Student: How does a binder grip a site made largely of alanines and exposed loop backbone, with a few larger nonpolar and charged side chains among them? That is the problem on this uracil-DNA glycosylase from Acidobacteriota.

The target: MSWPNSPGPRAPETLVTMSLSATQKRQRFLALSAEAAACIRCPAMCARAAVLTELNGPVDARVMFIGEAPGRKGADRTRVPFSGDQSGRNFERFLESIGLARSQIFITSAALCNPRSASGANRRPSSSEIRNCSDFLTRTIDLIQPSVIVTLGTVALEALKLIHDHEFSLKNDAARIRRWHDRLLIPLYHPSPQVLITSRKEKAQLRDYQVVSKAIRKVTGSLLPDFR

The starting minibinder: MATRAEREFEAEMRAYRSLEPRATAGERRRFNRFMEDVQQFRAAGSDNEEVEAAFVRILRRFVRRLRALIRRRARRRRRRRR

Predicted complex (target, then binder):
Amino acid sequence: MSWPNSPGPRAPETLVTMSLSATQKRQRFLALSAEAAACIRCPAMCARAAVLTELNGPVDARVMFIGEAPGRKGADRTRVPFSGDQSGRNFERFLESIGLARSQIFITSAALCNPRSASGANRRPSSSEIRNCSDFLTRTIDLIQPSVIVTLGTVALEALKLIHDHEFSLKNDAARIRRWHDRLLIPLYHPSPQVLITSRKEKAQLRDYQVVSKAIRKVTGSLLPDFR
Amino acid sequence: MATRAEREFEAEMRAYRSLEPRATAGERRRFNRFMEDVQQFRAAGSDNEEVEAAFVRILRRFVRRLRALIRRRARRRRRRRR
Repeated sequence: MSWPNSPGPRAPETLVTMSLSATQKRQRFLALSAEAAACIRCPAMCARAAVLTELNGPVDARVMFIGEAPGRKGADRTRVPFSGDQSGRNFERFLESIGLARSQIFITSAALCNPRSASGANRRPSSSEIRNCSDFLTRTIDLIQPSVIVTLGTVALEALKLIHDHEFSLKNDAARIRRWHDRLLIPLYHPSPQVLITSRKEKAQLRDYQVVSKAIRKVTGSLLPDFR
Repeated sequence: MATRAEREFEAEMRAYRSLEPRATAGERRRFNRFMEDVQQFRAAGSDNEEVEAAFVRILRRFVRRLRALIRRRARRRRRRRR
């Protein structure tokens, strides 16, 4: 009688879904990172770094920040999201204002590679570049399973529509706690120097990050509604 | 003794090497970065069959796409000469 002792093809695995351990998540993330490193879907991007590595943060992070794309002097050079340029320094100040460290969050972007114009300057990623890269964003969210997603700028917010449709906008939803795809979403303005001068000045962005702090406390269970 | 994943990986490596002279510098850089990740994983002493199988699939997809890009570039060169 070999049936009781010879399980059918993946019968135990198909009947019971097990949560991944931190070690299993890290190993699957390393494979995903290797796949991003090998990606040649966007010919204009093959000379760039694909910024999806362990430098993006811990795979068990409960909070994920999603930016637009690596900057030429920023993450494309440093391989660290929001590092090496003024946007990165602004972002760090805002995280510090709510007591968050990079070791507690995962940071990625809608496009993993730095898009450049013919002049060599940063440009916005095209819609086809975002679509080509959307599989990586989807799989990163699915693997890490963050409780809170924070988008930084319109491109990141729009990229989420490719995963699960929504009607959010910065005009209507900036710094508001929303539900999206079984988790909390907080759309924020981008921390770039240009945005700080024009659309969302530093004092307003510091207030926006207090909303992130509120959402984190709500999902960690470490804070009560009447916290001080 | 070589595992199935190791044999399949080496087969895809041979396919890549045959294409490499026609790859762009950016495409070669992407392959080199992928190989750095593979080597780093293996140097950590990990023996995870699932991850090794993923490396085979990634390399196979890379080779397939590289071949298509090379063919597309060759077709564009022929059209321009006409």

Tutor: Every structure and outcome here is predicted, with no binding measured. At the start, binder F34, F55 and I58 cover A34 on a target helix, while binder F62, R65 and L69 surround I40 in the following target loop. Binder R30 hydrogen-bonds to that loop's backbone, and binder E50 and R61 form salt bridges with target R28 and E35, respectively.

Student: What happens with the binder mutations F34M and F62L?

Tutor: The modelled interaction gets much weaker. Binder F34 rests on target A34 and A38, and binder F62 on target A38 and I40. The mutant cannot be placed reliably, so a need for broad rings over this shallow patch is only an inference.

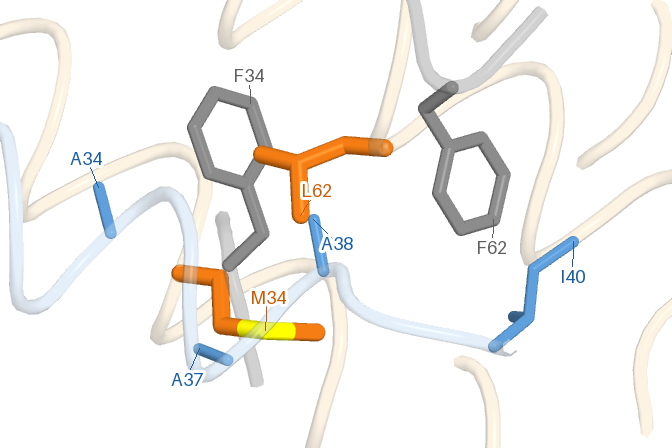
F34M and F62L near target A34, A38 and I40, with old side chains gray, new ones orange and target residues blue. In every panel, a dashed line is a polar contact in that particular model; the text goes by what most predictions agree on, which may be fewer bonds.

Student: And F41E, in the binder's second helix?

Tutor: It greatly weakens the modelled interaction. Binder F41 only grazes target L30, yet the glutamate design has no dependable pose. A charge may be costly beside that leucine.

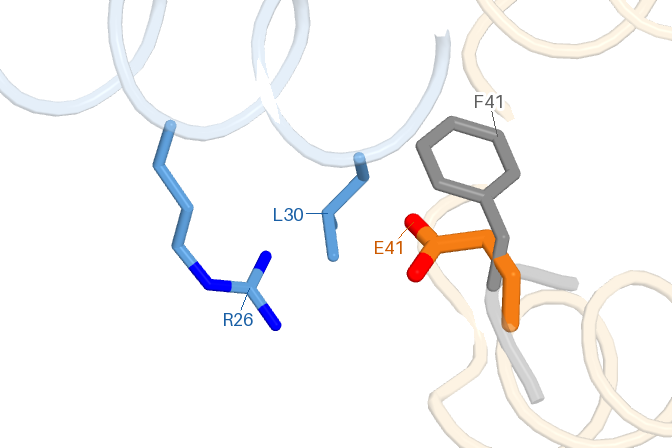
F41E beside target R26 and L30.

Student: What about E50Y with R65Y, in the third helix?

Tutor: The modelled interaction is again far weaker. Tyrosine cannot reproduce binder E50's salt bridge to target R28, and may fit poorly where binder R65 lies along target I40 and R41. No convincing complex emerges, and either mutation could be responsible.

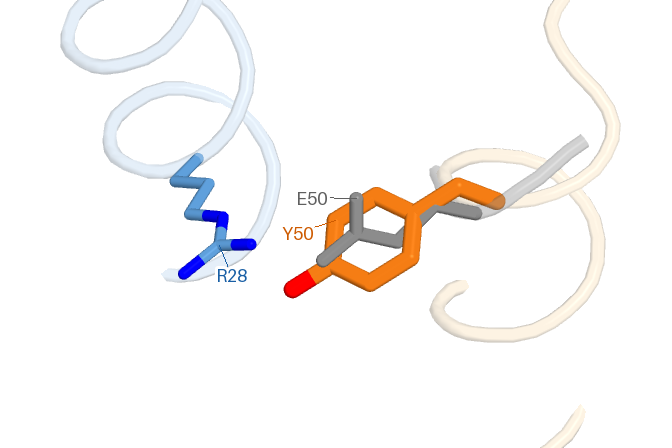
E50Y laid onto the earlier design's pose, near target R28.

Student: What does D47T do in the binder's loop?

Tutor: The modelled interaction gets stronger, and this becomes the running best. Binder D47 has no lasting contact, whereas threonine brushes target Q27. Binder F41 settles onto target L30, while binder F55 and I58 lose their packing on target A34. These mixed changes do not clearly explain the gain.

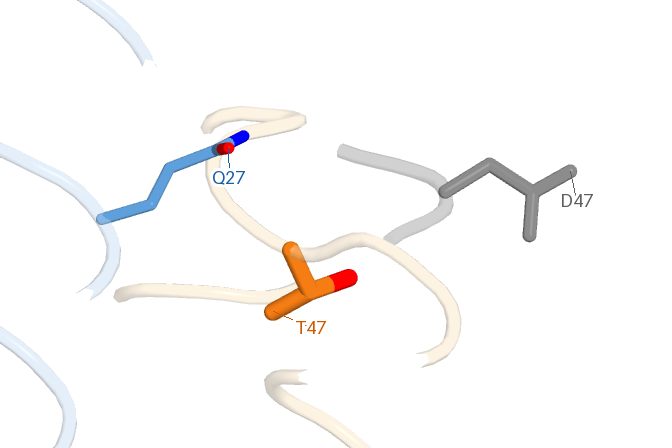
D47T near target Q27, with the old binder laid onto the new pose.

Student: Keeping T47, what comes of D37N and F62I?

Tutor: A much weaker modelled interaction, with no trustworthy placement. Binder D37 only skims target S33, A34 and A37, while binder F62 covers target A38 and I40. Isoleucine may cover them less well, but the mutations are not separated.

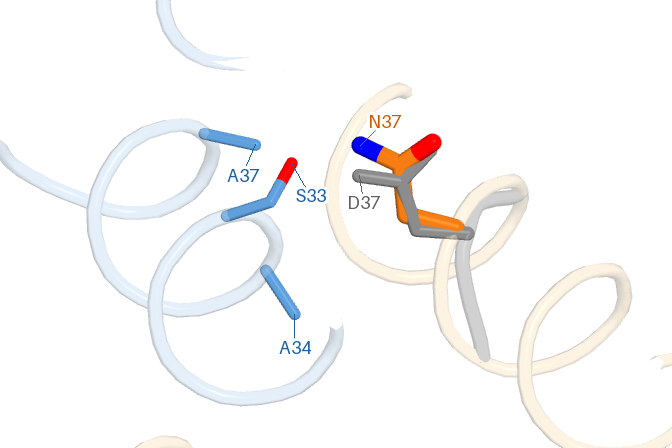
D37N laid onto the earlier design's pose, by target S33, A34 and A37.

Student: How about S46Q and I58R?

Tutor: The modelled interaction weakens sharply. In the running best, binder S46 hydrogen-bonds through its backbone to target Q27, and binder I58 lies against target E35. Arginine might seem a natural partner for that glutamate, but there is no reliable pose to support such a pairing.

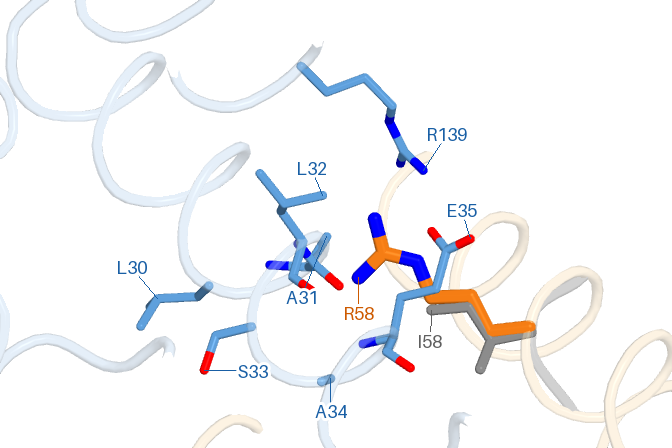
I58R laid onto the earlier design's pose, near target A31, A34 and E35.

Student: Suppose F34M comes with F62W?

Tutor: That too leaves the modelled interaction far weaker. The binder's phenylalanines span target A34, A38 and I40, and their replacements yield no credible complex. F34M is common to this design and the first, which makes it suspect, but position 62 changes both times.

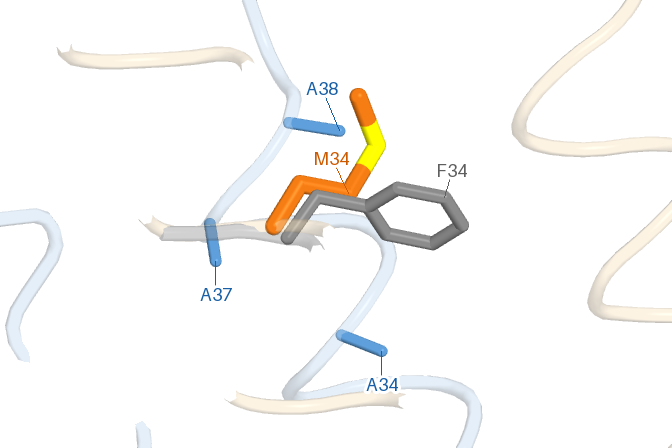
F34M laid onto the earlier design's pose, over target A34, A37 and A38.

Student: And R65L alone?

Tutor: The modelled interaction gets weaker. Leucine still lies against target I40 and R41 but cannot make arginine's hydrogen bonds to their backbone. Binder E27 and L66 gain contact with target I40, apparently without making up the loss.

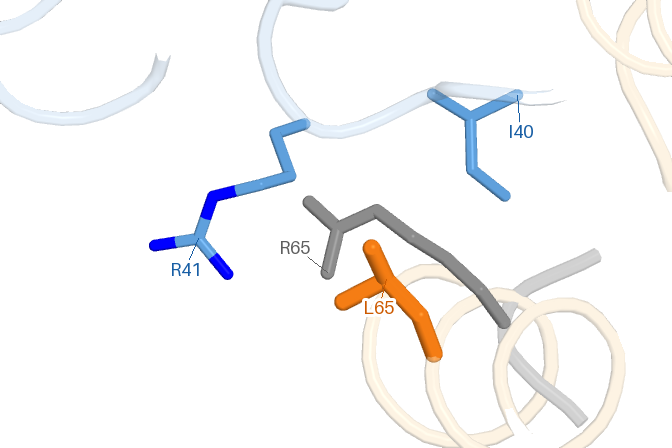
R65L beside target I40 and R41.

Student: What do F34L and Q39R do?

Tutor: They leave the modelled interaction about the same, so the running best stands. Binder L34 keeps target A38 but loses target A34, and binder position 39 makes no steady contact either way. New packing, of binder E27 and L66 on target I40 and binder R33 on target A37, may compensate.

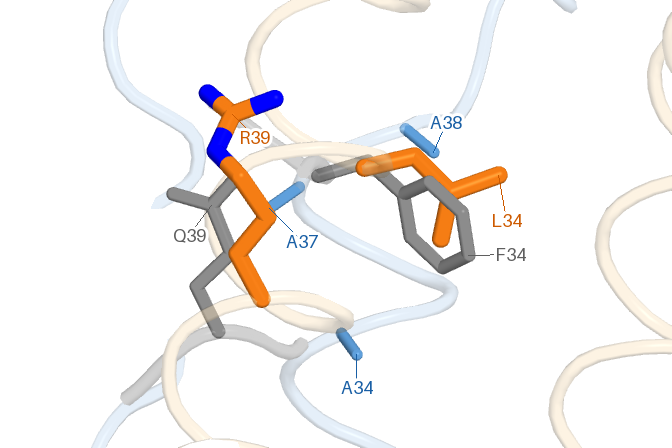
F34L and Q39R, with target A34, A37 and A38.

Student: What about S46A?

Tutor: It weakens the modelled interaction. The hydrogen bond from binder S46's backbone to target Q27 gives way to a glancing touch. Alanine has the same backbone groups, so serine may help by shaping the binder's loop.

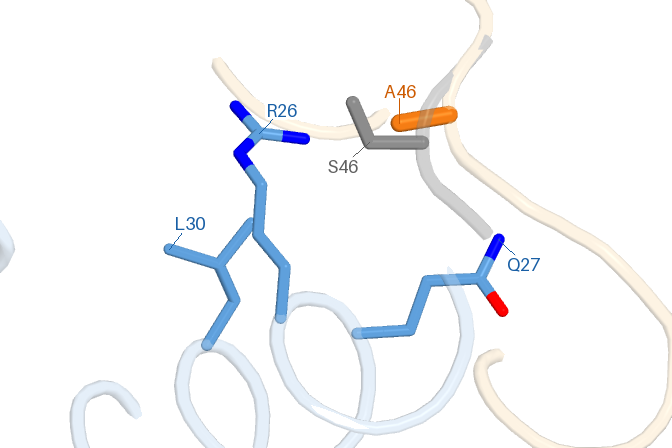
S46A near target R26, Q27 and L30.

Student: And R33Q together with F34V?

Tutor: The modelled interaction becomes much weaker. Binder Q33 loses arginine's hydrogen bond to the backbone of target R48, and binder V34 reaches target A38 but not A34. Although binder L66 gains target I40, the hydrogen bond from binder N48 and the packing of binder V51 on target Q27 both vanish, suggesting a disturbance across the interface.

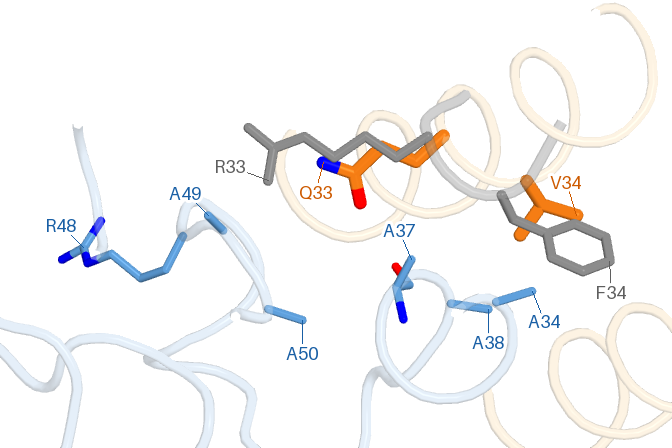
R33Q and F34V near target A34, A37, A38 and R48.

Student: How does R33A with D37L fare?

Tutor: The modelled interaction strengthens, giving a new running best. Binder A33 gives up the hydrogen bond to target R48, so that bond appears dispensable. Binder L37 skims target S33, A34 and A37 as aspartate does, and binder F55 and I58 return to target A34. Nonpolar side chains plausibly suit this alanine-rich face better than charges, though neither mutation earns the credit alone.

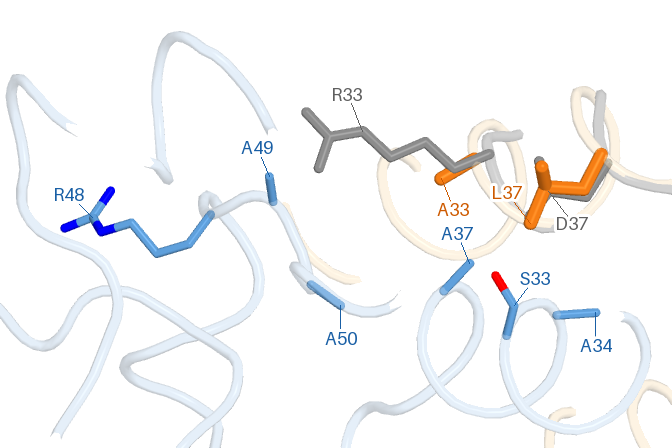
D37L and R33A near target S33, A34, A37 and R48.

Student: With those carried forward, what about R30K and S46A?

Tutor: The modelled interaction gets far weaker. Binder R30 hydrogen-bonds to the backbone of target C39, M45, C46 and R48; lysine keeps only the bonds to C39 and R48. Binder position 46 goes from no steady contact to brushing target Q27. The whole binder shifts, gaining some packing along the target helix, but its N48 and V51 lose their hold on target Q27, and its R29 leaves target A47.

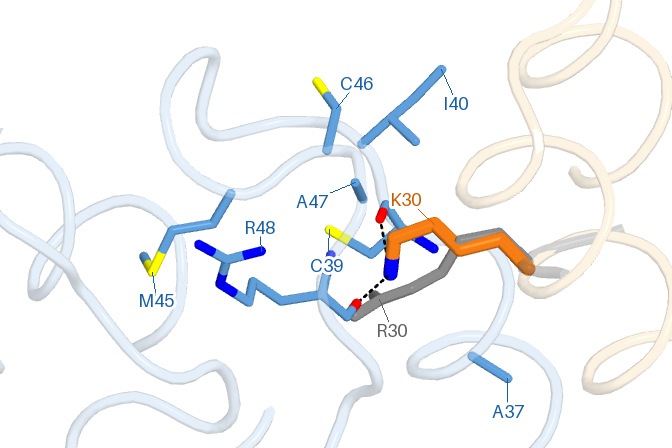
R30K near target C39, M45, C46 and R48, with the old binder laid onto the new pose.

Student: What does A15E do in the binder's first helix?

Tutor: The modelled interaction is essentially unchanged. Neither side chain engages the target, and the mutation is not kept.

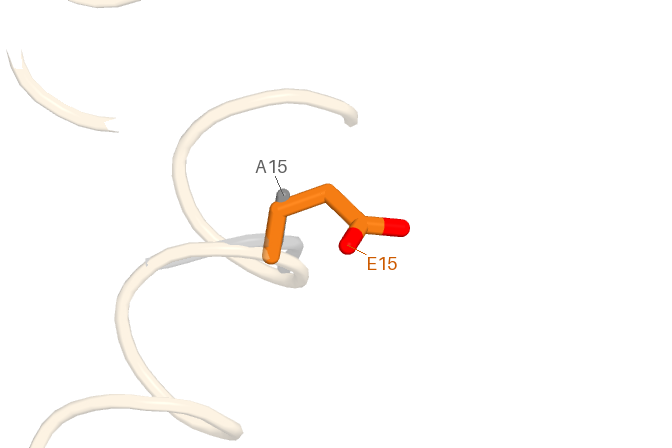
A15E, with no target residue close enough to be drawn.

Student: And A15E plus V51T?

Tutor: Again the modelled interaction holds level, and the running best stays. Binder E15 remains out of contact, while binder T51 sits against target Q27 as valine does, probably because their shapes are similar.

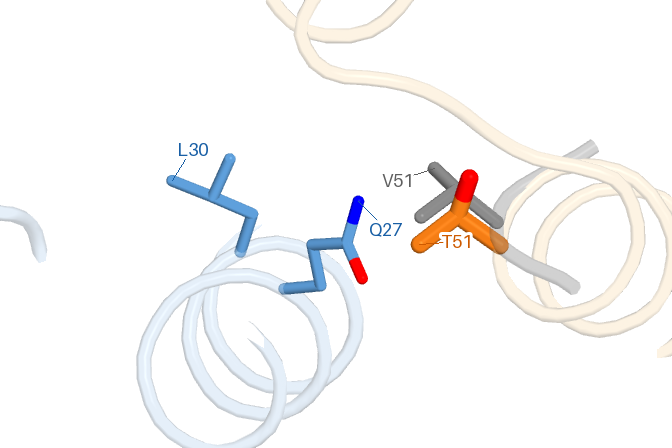
V51T beside target Q27 and L30.

Student: What if V51T accompanies R30K?

Tutor: There is little change in the modelled interaction, and neither is adopted. Binder K30 bonds to the backbone of target C39 and R48, binder T51 stays on target Q27, and binder S46 regains its backbone bond to that glutamine. Lysine is tolerable here, so the earlier drop may reflect S46A or that particular pairing.

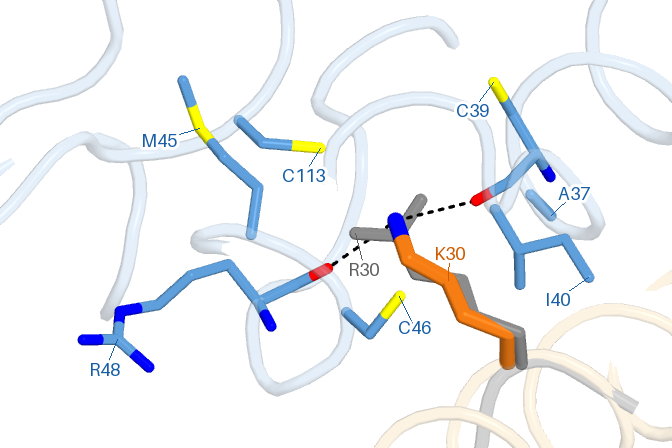
R30K among target C39, I40, C46 and R48.

Student: What about N48H and R65M?

Tutor: The modelled interaction stays much as it is, as does the running best. Binder H48 preserves the hydrogen bond to target Q27, and binder M65 the packing on target I40 and R41. In this running best, binder R65 lacks its earlier backbone bonds and sits near the positive charge of target R41, so replacing it may cost less than with R65L.

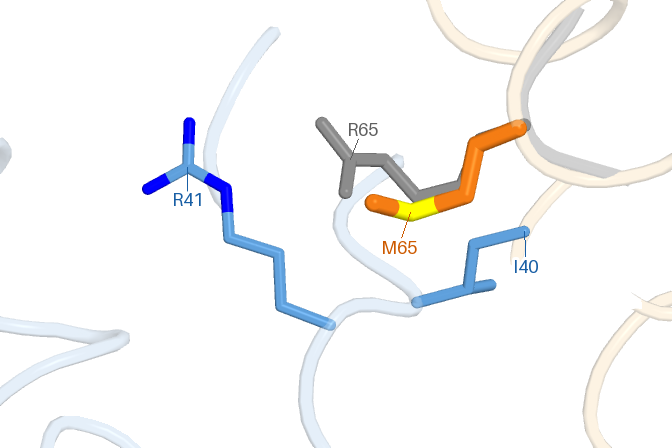
R65M beside target I40 and R41.

Student: And R30K with F41A?

Tutor: The modelled interaction gets stronger, making this the running best. Binder K30 retains the backbone bonds to target C39 and R48. Binder A41 still contacts target L30, now joined by binder L37 and V51. Binder L37 also settles against target S33, while binder R65 loses its packing on target R41. Removing the ring may let its neighbors close in, but F41A is never seen alone.

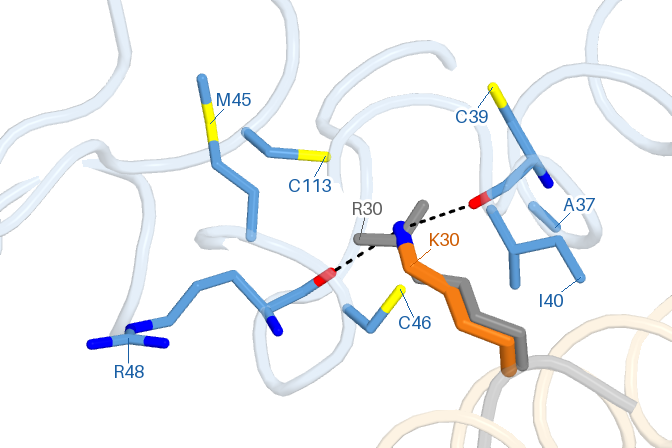
R30K with target C39, I40, M45, C46 and R48.

Student: Which design is best overall?

Tutor: That one, carrying R30K, R33A, D37L, F41A and D47T. Its modelled interaction is much stronger than the starting design's, and its interface is predicted with confidence.

Its sequence: MATRAEREFEAEMRAYRSLEPRATAGERRKFNAFMELVQQARAAGSTNEEVEAAFVRILRRFVRRLRALIRRRARRRRRRRR

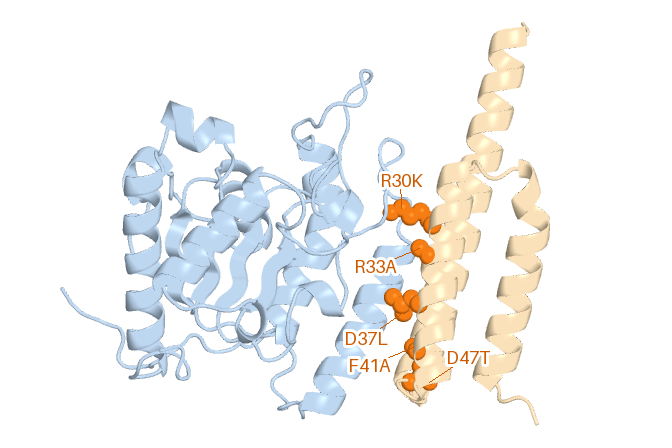
The whole final complex, with the target pale blue, the binder pale orange and side chains that differ from the start as orange spheres.

Student: So what does this target want from a binder?

Tutor: The predictions favor a nonpolar center. Binder F34, L37, F55 and I58 cover the target helix around A34, binder A41 and V51 meet target L30, and binder F62, R65 and L69 enclose target I40. Around that center they favor matched polar groups: lysine or arginine at binder position 30 for the target's loop backbone, a hydrogen-bonding side chain at binder 48 for target Q27, and binder E50 and R61 opposite target R28 and E35.

In the binder, they argue against glutamate at 41, alanine at 46, and leucine at 65 when arginine there bonds to the target's backbone. Keeping F34, E50, I58 and F62 also looks prudent, although leucine at 34 is tolerated in one design, and the evidence at those positions comes entirely from paired mutations.